Mutating a minibinder against a Mesocestoides corti dehydrogenase domain

The target, a lactate/malate dehydrogenase C-terminal domain-containing protein from Mesocestoides corti: MVVDIMAYIAWRLSGFPRNRVFGIGTILESAAFRVSIGQKLSISPHTIEGCVLGEHGPNSVPIFSSVVCGSTRIRKVYPSFGTEKDNEGYEKIPENVDTNIRFINKHKGSCSWSLGLIVCHICEVILNDGNIILPLSTHAKVKSSENYSRFSTTNVPGIDKDIFISLPCLVNSNGVRGVMFQDLADDEKDKLYKSAKEIETLILSIDW

The starting 77-residue minibinder: SRAERLIEAFLKSGNKEDAGYALHDAMETIVLEEVSKNEKIRKKLAKIFGMSEEEFLEYVDDKVDEMDEAIEYFENN

Backbone model:
Amino acid sequence: MVVDIMAYIAWRLSGFPRNRVFGIGTILESAAFRVSIGQKLSISPHTIEGCVLGEHGPNSVPIFSSVVCGSTRIRKVYPSFGTEKDNEGYEKIPENVDTNIRFINKHKGSCSWSLGLIVCHICEVILNDGNIILPLSTHAKVKSSENYSRFSTTNVPGIDKDIFISLPCLVNSNGVRGVMFQDLADDEKDKLYKSAKEIETLILSIDW
Amino acid sequence: SRAERLIEAFLKSGNKEDAGYALHDAMETIVLEEVSKNEKIRKKLAKIFGMSEEEFLEYVDDKVDEMDEAIEYFENN
């Protein structure tokens, strides 16, 4: 949550357009999420696509419904993946993700991903005009802006707020080019809305 | 600008993990330093960080010192 609040404050004070201001978001949480899934499947995390969205912190939202291994969406083969009915215990990954992140922060260089390497990766993407998708903290409000509109939509009712929150951002040399639309499971939409509302409550409490 | 100097120095470093961490801390510190000048914002951030306002200002001062040391180190190495 602090990352999201700091990104909002930086945007408000800088006067920069919103595509040029973003927070590191949930990239570390997303990497830990993929590692946890890879461990349970006994495969390399590099073969797994999946992300964590929402507020940066313990109330982040792992998106199980969009996890892909190889070319196959896991829920297509295993519909209970990440639900409370999951006999393989994937629904407990959110607890492991938080624990793994805390362990990484205490033992620098002991894991596959570190904050320092993530920052370097983001810089390389921007400098090389990489056009990749990263879960970054970005301005969530939808507006008819000619400078920021190519993919700026969400299908989560009520997330269109004057906040910064981690969303799947398309990133190039202009910063956040847009937000990639994703179909989320209904419970994931609810969690993301709750996360957005918590961020909004804190932002609205700031006296400018 | 200070941000451009930070990015160039840290990306040229032979230790990319340490440079990337230092860059993130430095960027956050620049924002903290700027917002700490506004009393209303400072009070709210201190509460969010779980600190008194005095503890927050000392925290920001310490972060600025660390940032200045890191910039000098990476510019000289």

The target site is largely hydrophobic and helical. One stretch presents Val2, Met6, Ile9, Ala10 and Leu13, another runs from Ser114 to Leu127, and the C-terminal end contributes Leu202 and Ser205 through Trp208. The binder's second helix lies against the first two stretches, while its third reaches the first stretch and the C-terminal end.

Every structure and binding outcome here is computed, with nothing measured. Mutations are always in the binder, and each design is compared with the parent, the best sequence so far.

1. Leucine 23 to phenylalanine, valine 31 to aspartate and valine 35 to tyrosine give a design predicted to bind much more weakly. It has no reliable pose. In the parent, Val31 rests on the target's Met6 and Ala10, and Val35 on its Ile9, while Leu23 grazes target Val119 and Cys123. Burying a carboxylate and crowding in two rings could both be costly.

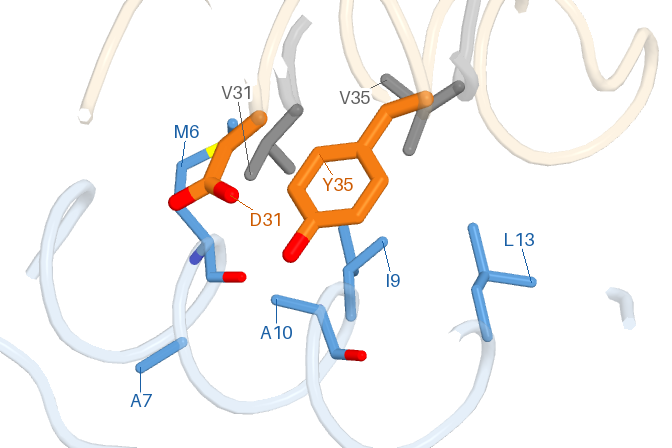
Valine 35 to tyrosine and valine 31 to aspartate, overlaid on the parent's pose near target Met6, Ile9 and Ala10, with old side chains gray, new ones orange and target residues blue. Here and below, any dashes link polar atoms that lie close in one sampled model; the text counts only contacts that most of the models share.

2. With tyrosine 21 to arginine and lysine 40 to glutamate, predicted binding is weaker. The pose is again uncertain. Tyr21 packs against the target's Leu115 in the parent, and Lys40 pairs with its Asp207. Charging a hydrophobic contact and setting acid against acid are both plausible causes.

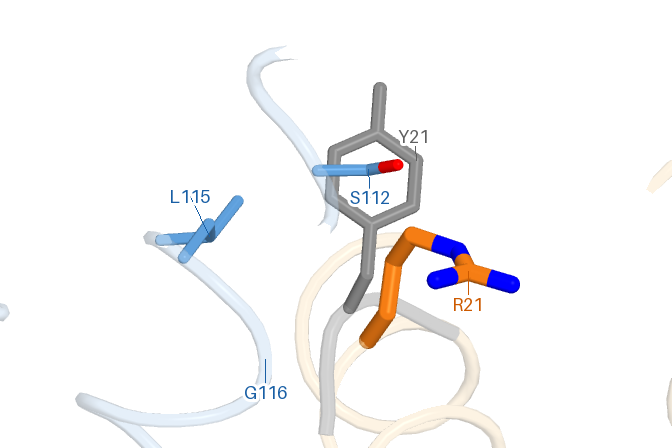
Tyrosine 21 to arginine, near target Ser112, Leu115 and Gly116.

3. Asparagine 38 to arginine is predicted to bind much more tightly. The loop asparagine has no consistent partner, whereas arginine reaches the target's Leu13, probably using its long aliphatic stem. The binder's Lys40 loses its salt bridge to target Asp207, so that pairing seems dispensable. This design becomes the parent.

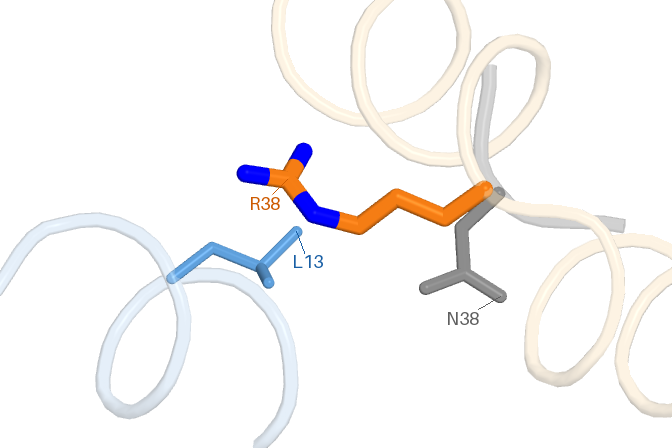
Asparagine 38 to arginine, beside target Leu13.

4. Isoleucine 41 to leucine, with lysine 63 to arginine, tightens predicted binding. Leu41 keeps the contact with the target's Trp208 and adds its Leu13, although the binder's Leu45 leaves target Met6. Position 63 stays clear of the target, making leucine's shape the likelier, though unproven, cause. Both mutations carry forward.

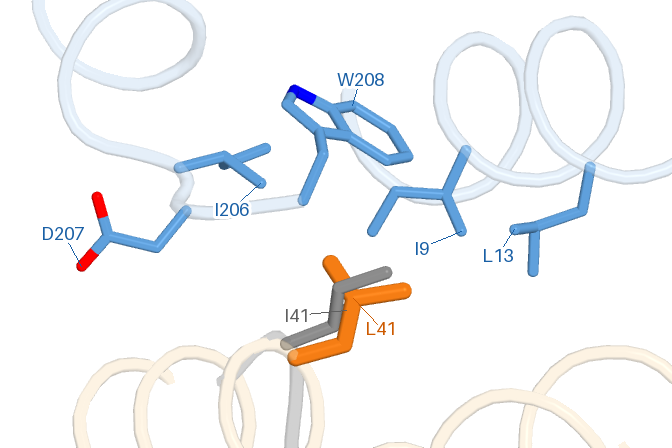
Isoleucine 41 to leucine, among target Ile9, Leu13 and Trp208.

5. Valine 31 to alanine is predicted to bind more weakly. Valine covers the target's Met6 and Ala10, while alanine only brushes Met6. Removing two methyl groups probably leaves this hydrophobic patch underfilled.

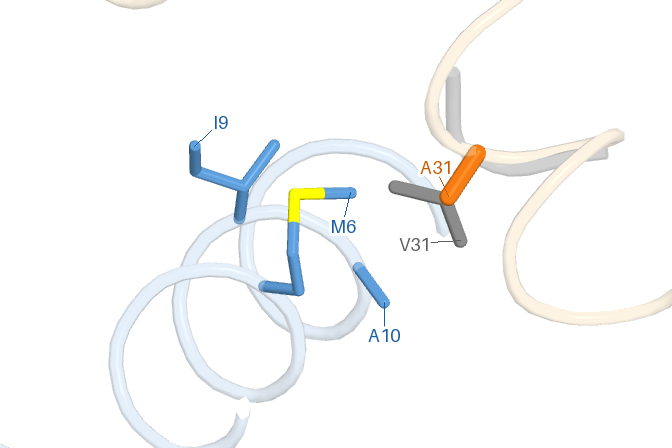
Valine 31 to alanine, facing target Met6, Ile9 and Ala10.

6. Combining leucine 11 to valine, valine 31 to alanine and lysine 44 to glutamate weakens predicted binding sharply. Ala31 again gives up packing, and Val11 loses a marginal contact with the target's Leu127. Position 44 trades target Ser205 for Asp207, bringing like charges together, which may explain why the loss exceeds that from Ala31 alone.

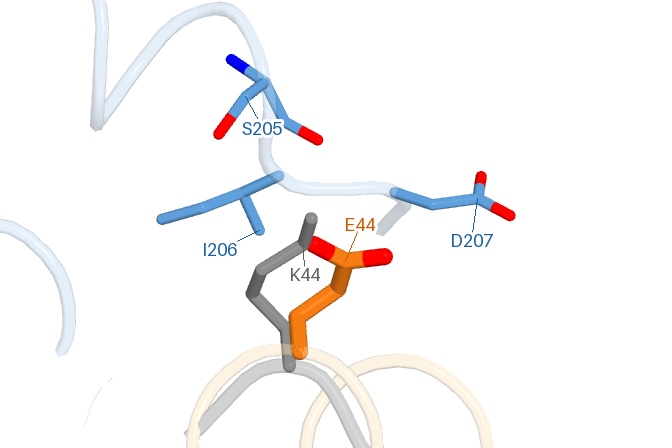
Lysine 44 to glutamate, by target Ser205, Ile206 and Asp207.

7. Glycine 14 to lysine, histidine 24 to tyrosine and valine 35 to alanine are together predicted to bind more tightly. Tyr24 meets the same target residues as histidine, Ile24, Leu115 and Val119, but its larger ring may cover them better. Ala35 skims target Ile9 and Leu13, and the binder's Leu41 now packs against that Ile9. Lys14 makes no steady contact, and packing on target Cys120 and Val2 loosens elsewhere. The credit cannot be divided, and all three enter the parent.

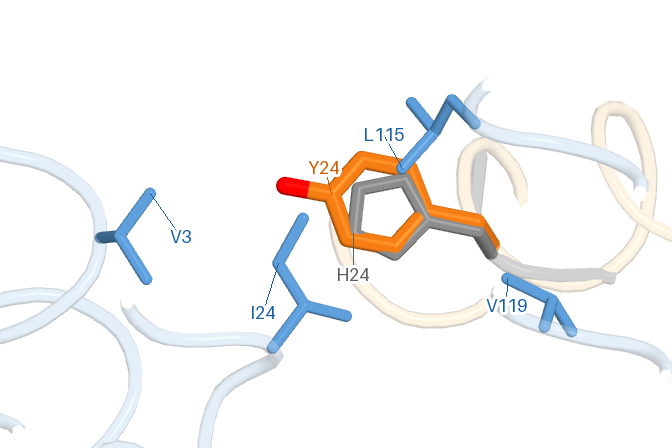
Histidine 24 to tyrosine, against target Ile24, Leu115 and Val119.

8. For arginine 38 to alanine, isoleucine 48 to leucine and phenylalanine 49 to tryptophan, the prediction is much weaker binding. Ala38 cannot reach the target's Leu13, and Leu48 hardly meets its Leu202. Trp49 packs against target Val2 and Met6, but the pose shifts. Losing the arginine probably matters, given design 3, and the bulky indole may add to the cost.

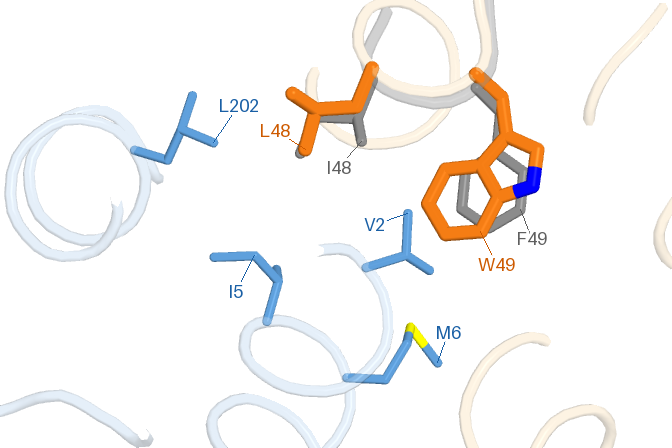
Isoleucine 48 to leucine and phenylalanine 49 to tryptophan, near target Val2, Met6 and Leu202.

9. Glutamate 17 to histidine, with isoleucine 48 to methionine, is predicted to bind more weakly. Glu17 hydrogen-bonds to the target's Ser114 and packs against its Gly116 and Leu117. Histidine keeps only Leu117 and picks up target Trp113. Met48 retains target Leu202 and adds Ile5, so suspicion falls on the lost hydrogen bond.

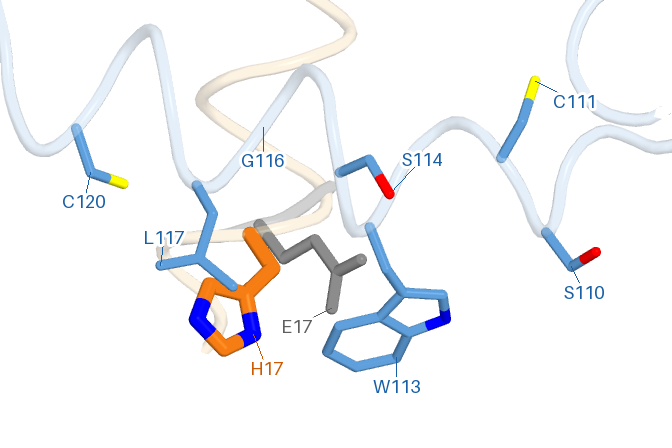
Glutamate 17 to histidine, near target Trp113, Ser114 and Leu117.

10. Glutamate 17 to methionine, on its own, also lowers predicted affinity. Like histidine, methionine lies against the target's Trp113 and Leu117 and gives up Ser114 and Gly116. Hydrophobic packing apparently cannot replace a well-placed carboxylate here.

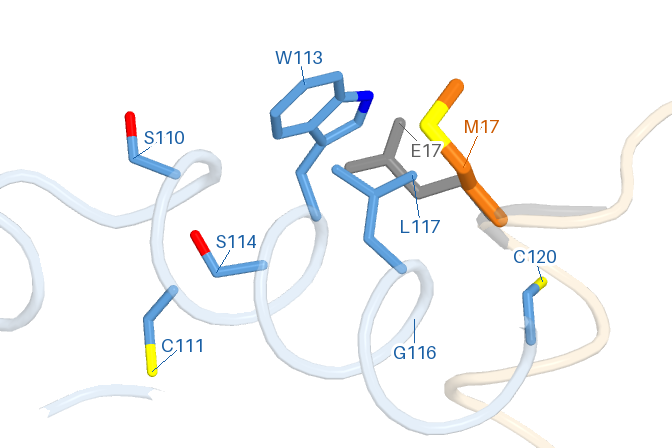
Glutamate 17 to methionine, near target Trp113, Ser114 and Leu117.

11. Leucine 6 to histidine leaves predicted binding essentially unchanged. Neither side chain engages the target from this spot on the first helix, and the parent keeps its leucine.

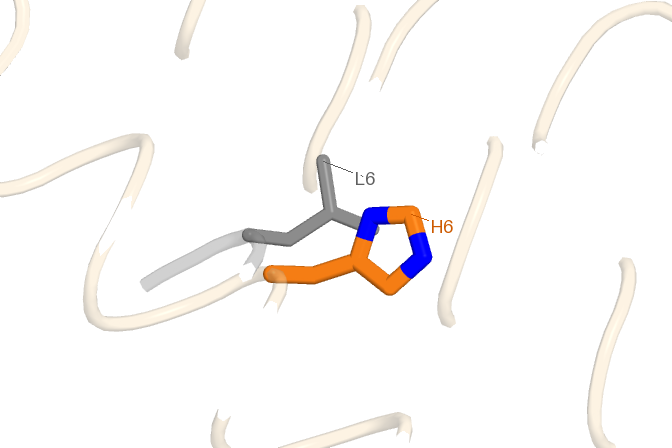
Leucine 6 to histidine, with no target residue close enough to draw.

12. A design carrying lysine 16 to histidine, glutamate 17 to arginine and lysine 44 to tyrosine is predicted to bind more weakly. His16 stays peripheral, and Arg17 forfeits the bond to the target's Ser114. Tyr44 swaps a hydrogen bond with target Ser205 for one with the Leu202 backbone and adds Ile5, while displacement is suggested by the binder's Ile48 losing Leu202. Removing Glu17 may be explanation enough.

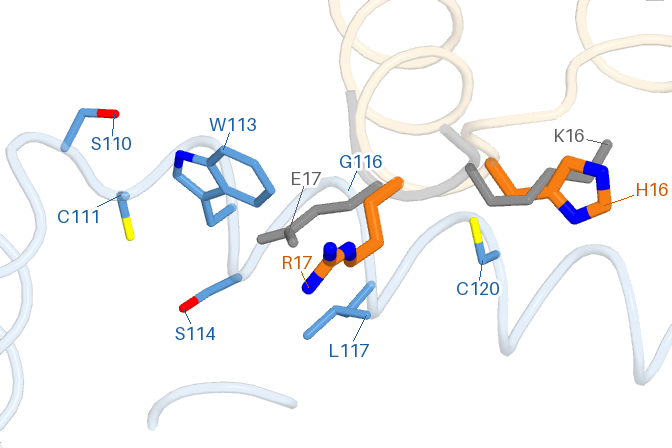
Glutamate 17 to arginine and lysine 16 to histidine, near target Ser114, Leu117 and Cys120.

13. Predicted affinity falls steeply with glycine 20 to serine, tyrosine 24 to leucine and phenylalanine 49 to arginine. Leu24 holds the target's Val119 but drops its Ile24 and Leu115. Ser20 presses on target Gly116, Val119 and Cys120, which glycine only skims, and the binder's Glu17 loses its hydrogen bond. Arg49 puts a charge near target Val2 and Met6. Any of these could contribute.

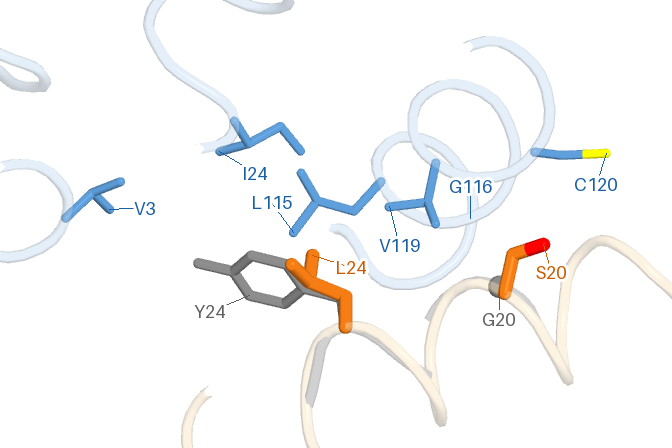
Tyrosine 24 to leucine and glycine 20 to serine, opposite target Ile24, Leu115, Gly116 and Val119.

14. Glutamate 28 to alanine is predicted to bind about as tightly as the parent. Either side chain only grazes the target's Met6, so the position seems to contribute little. The mutation is not kept.

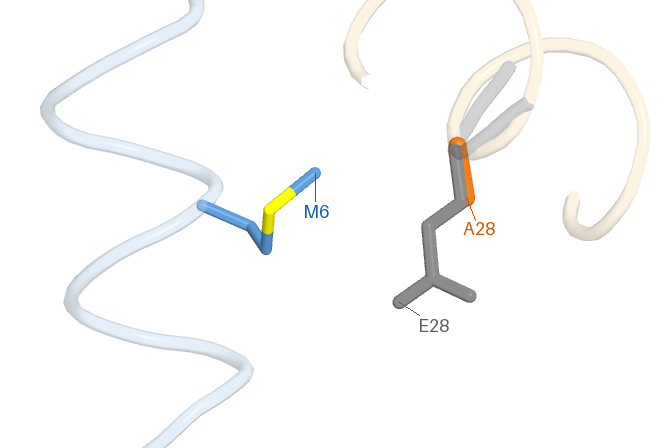
Glutamate 28 to alanine, beside target Met6.

15. Glutamate 17 to leucine, tyrosine 24 to histidine and leucine 41 to tyrosine yield far weaker predicted binding. Leu17 loses the target's Ser114, and His24 loses its Ile24. Tyr41 keeps all of leucine's partners, but the binder's Lys44 no longer bonds to target Ser205, perhaps because the ring crowds that corner.

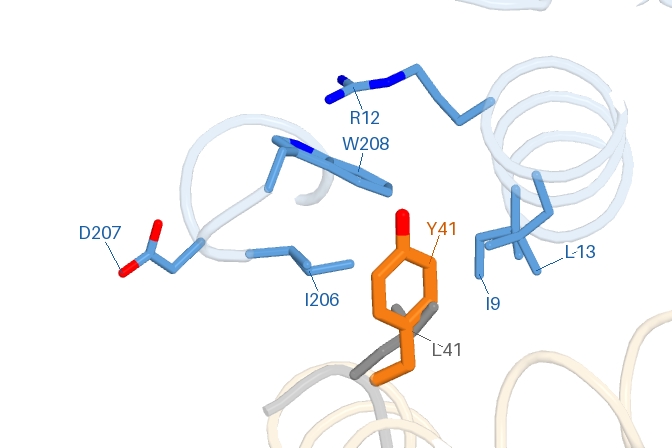
Leucine 41 to tyrosine, among target Ile9, Leu13 and Trp208.

16. With glycine 20 to alanine and aspartate 68 to glutamate, the design is predicted to bind more weakly. Position 68 remains out of contact. Ala20 packs against the target's Val119 and Cys120, yet the bond from binder Glu17 to target Ser114 disappears, as it does with Ser20. Even a methyl group may hold the helices too far apart.

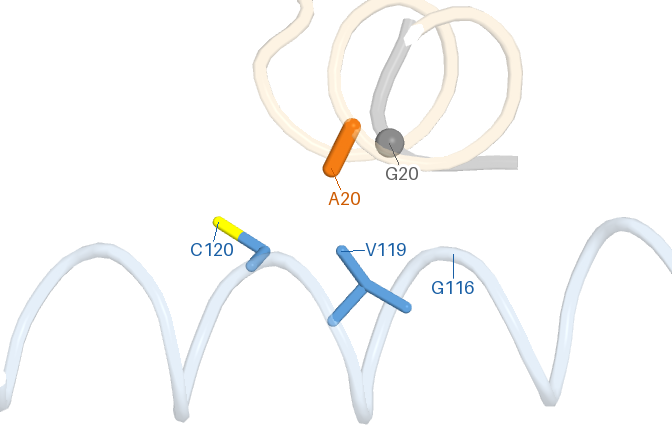
Glycine 20 to alanine, facing target Gly116, Val119 and Cys120.

17. Leucine 41 to glutamine and leucine 45 to tyrosine are predicted to weaken binding greatly. No dependable pose emerges. Both leucines contact the target's Ile9 in the parent, and Leu41 also meets its Leu13 and Trp208. A polar amide and a bulky phenol probably fit this hydrophobic cluster poorly.

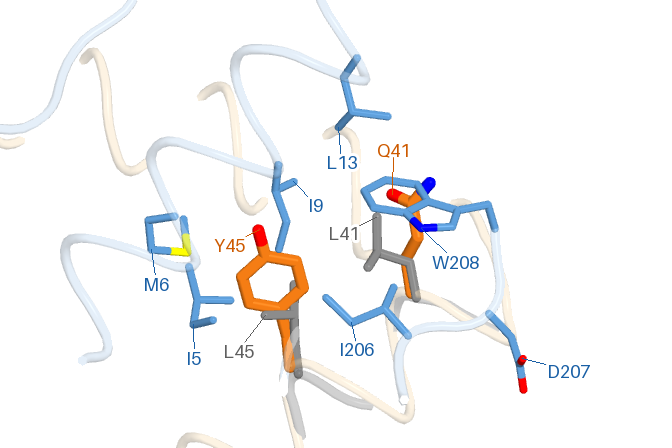
Leucine 41 to glutamine and leucine 45 to tyrosine, overlaid on the parent's pose near target Ile9, Leu13 and Trp208.

The best overall is design 7, which has a confidently modelled interface and is predicted to bind much more tightly than the start. It carries Lys14, Tyr24, Ala35, Arg38, Leu41 and Arg63.

Its sequence: SRAERLIEAFLKSKNKEDAGYALYDAMETIVLEEASKREKLRKKLAKIFGMSEEEFLEYVDDRVDEMDEAIEYFENN

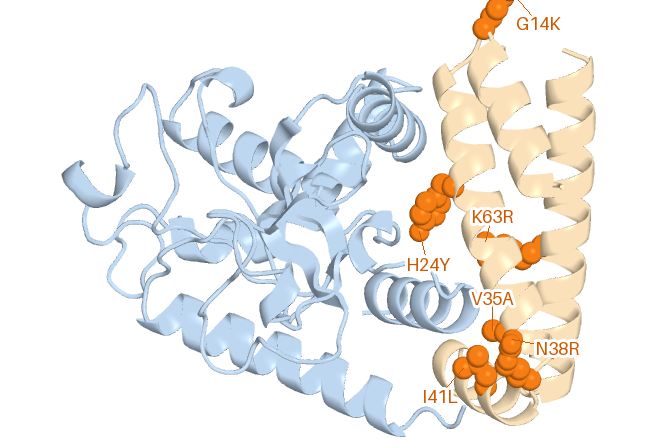
The final complex, with the target pale blue, the binder pale orange and side chains that differ from the start as orange spheres.

The predictions favor well-fitted hydrophobic cover of the target's Met6, Ile9, Ala10, Leu13 and Trp208, supplied by binder Val31, Leu32, Leu41, Leu45 and the long Arg38. Around target Leu115 and Val119 they favor aromatic rings at binder positions 21 and 24, with glycine at 20 and a glutamate at 17 to hydrogen-bond to target Ser114. Binder Lys44 and Ile48 hold the target's Ser205 and Leu202.

The single mutations support Arg38, Val31 and Glu17 most directly, and the other preferences rest on combinations or modelled contacts. The predictions argue against shrinking binder position 31 or replacing Glu17 and, less firmly, against enlarging Gly20, placing acids near target Asp207, or putting polar or oversized side chains into the hydrophobic patch.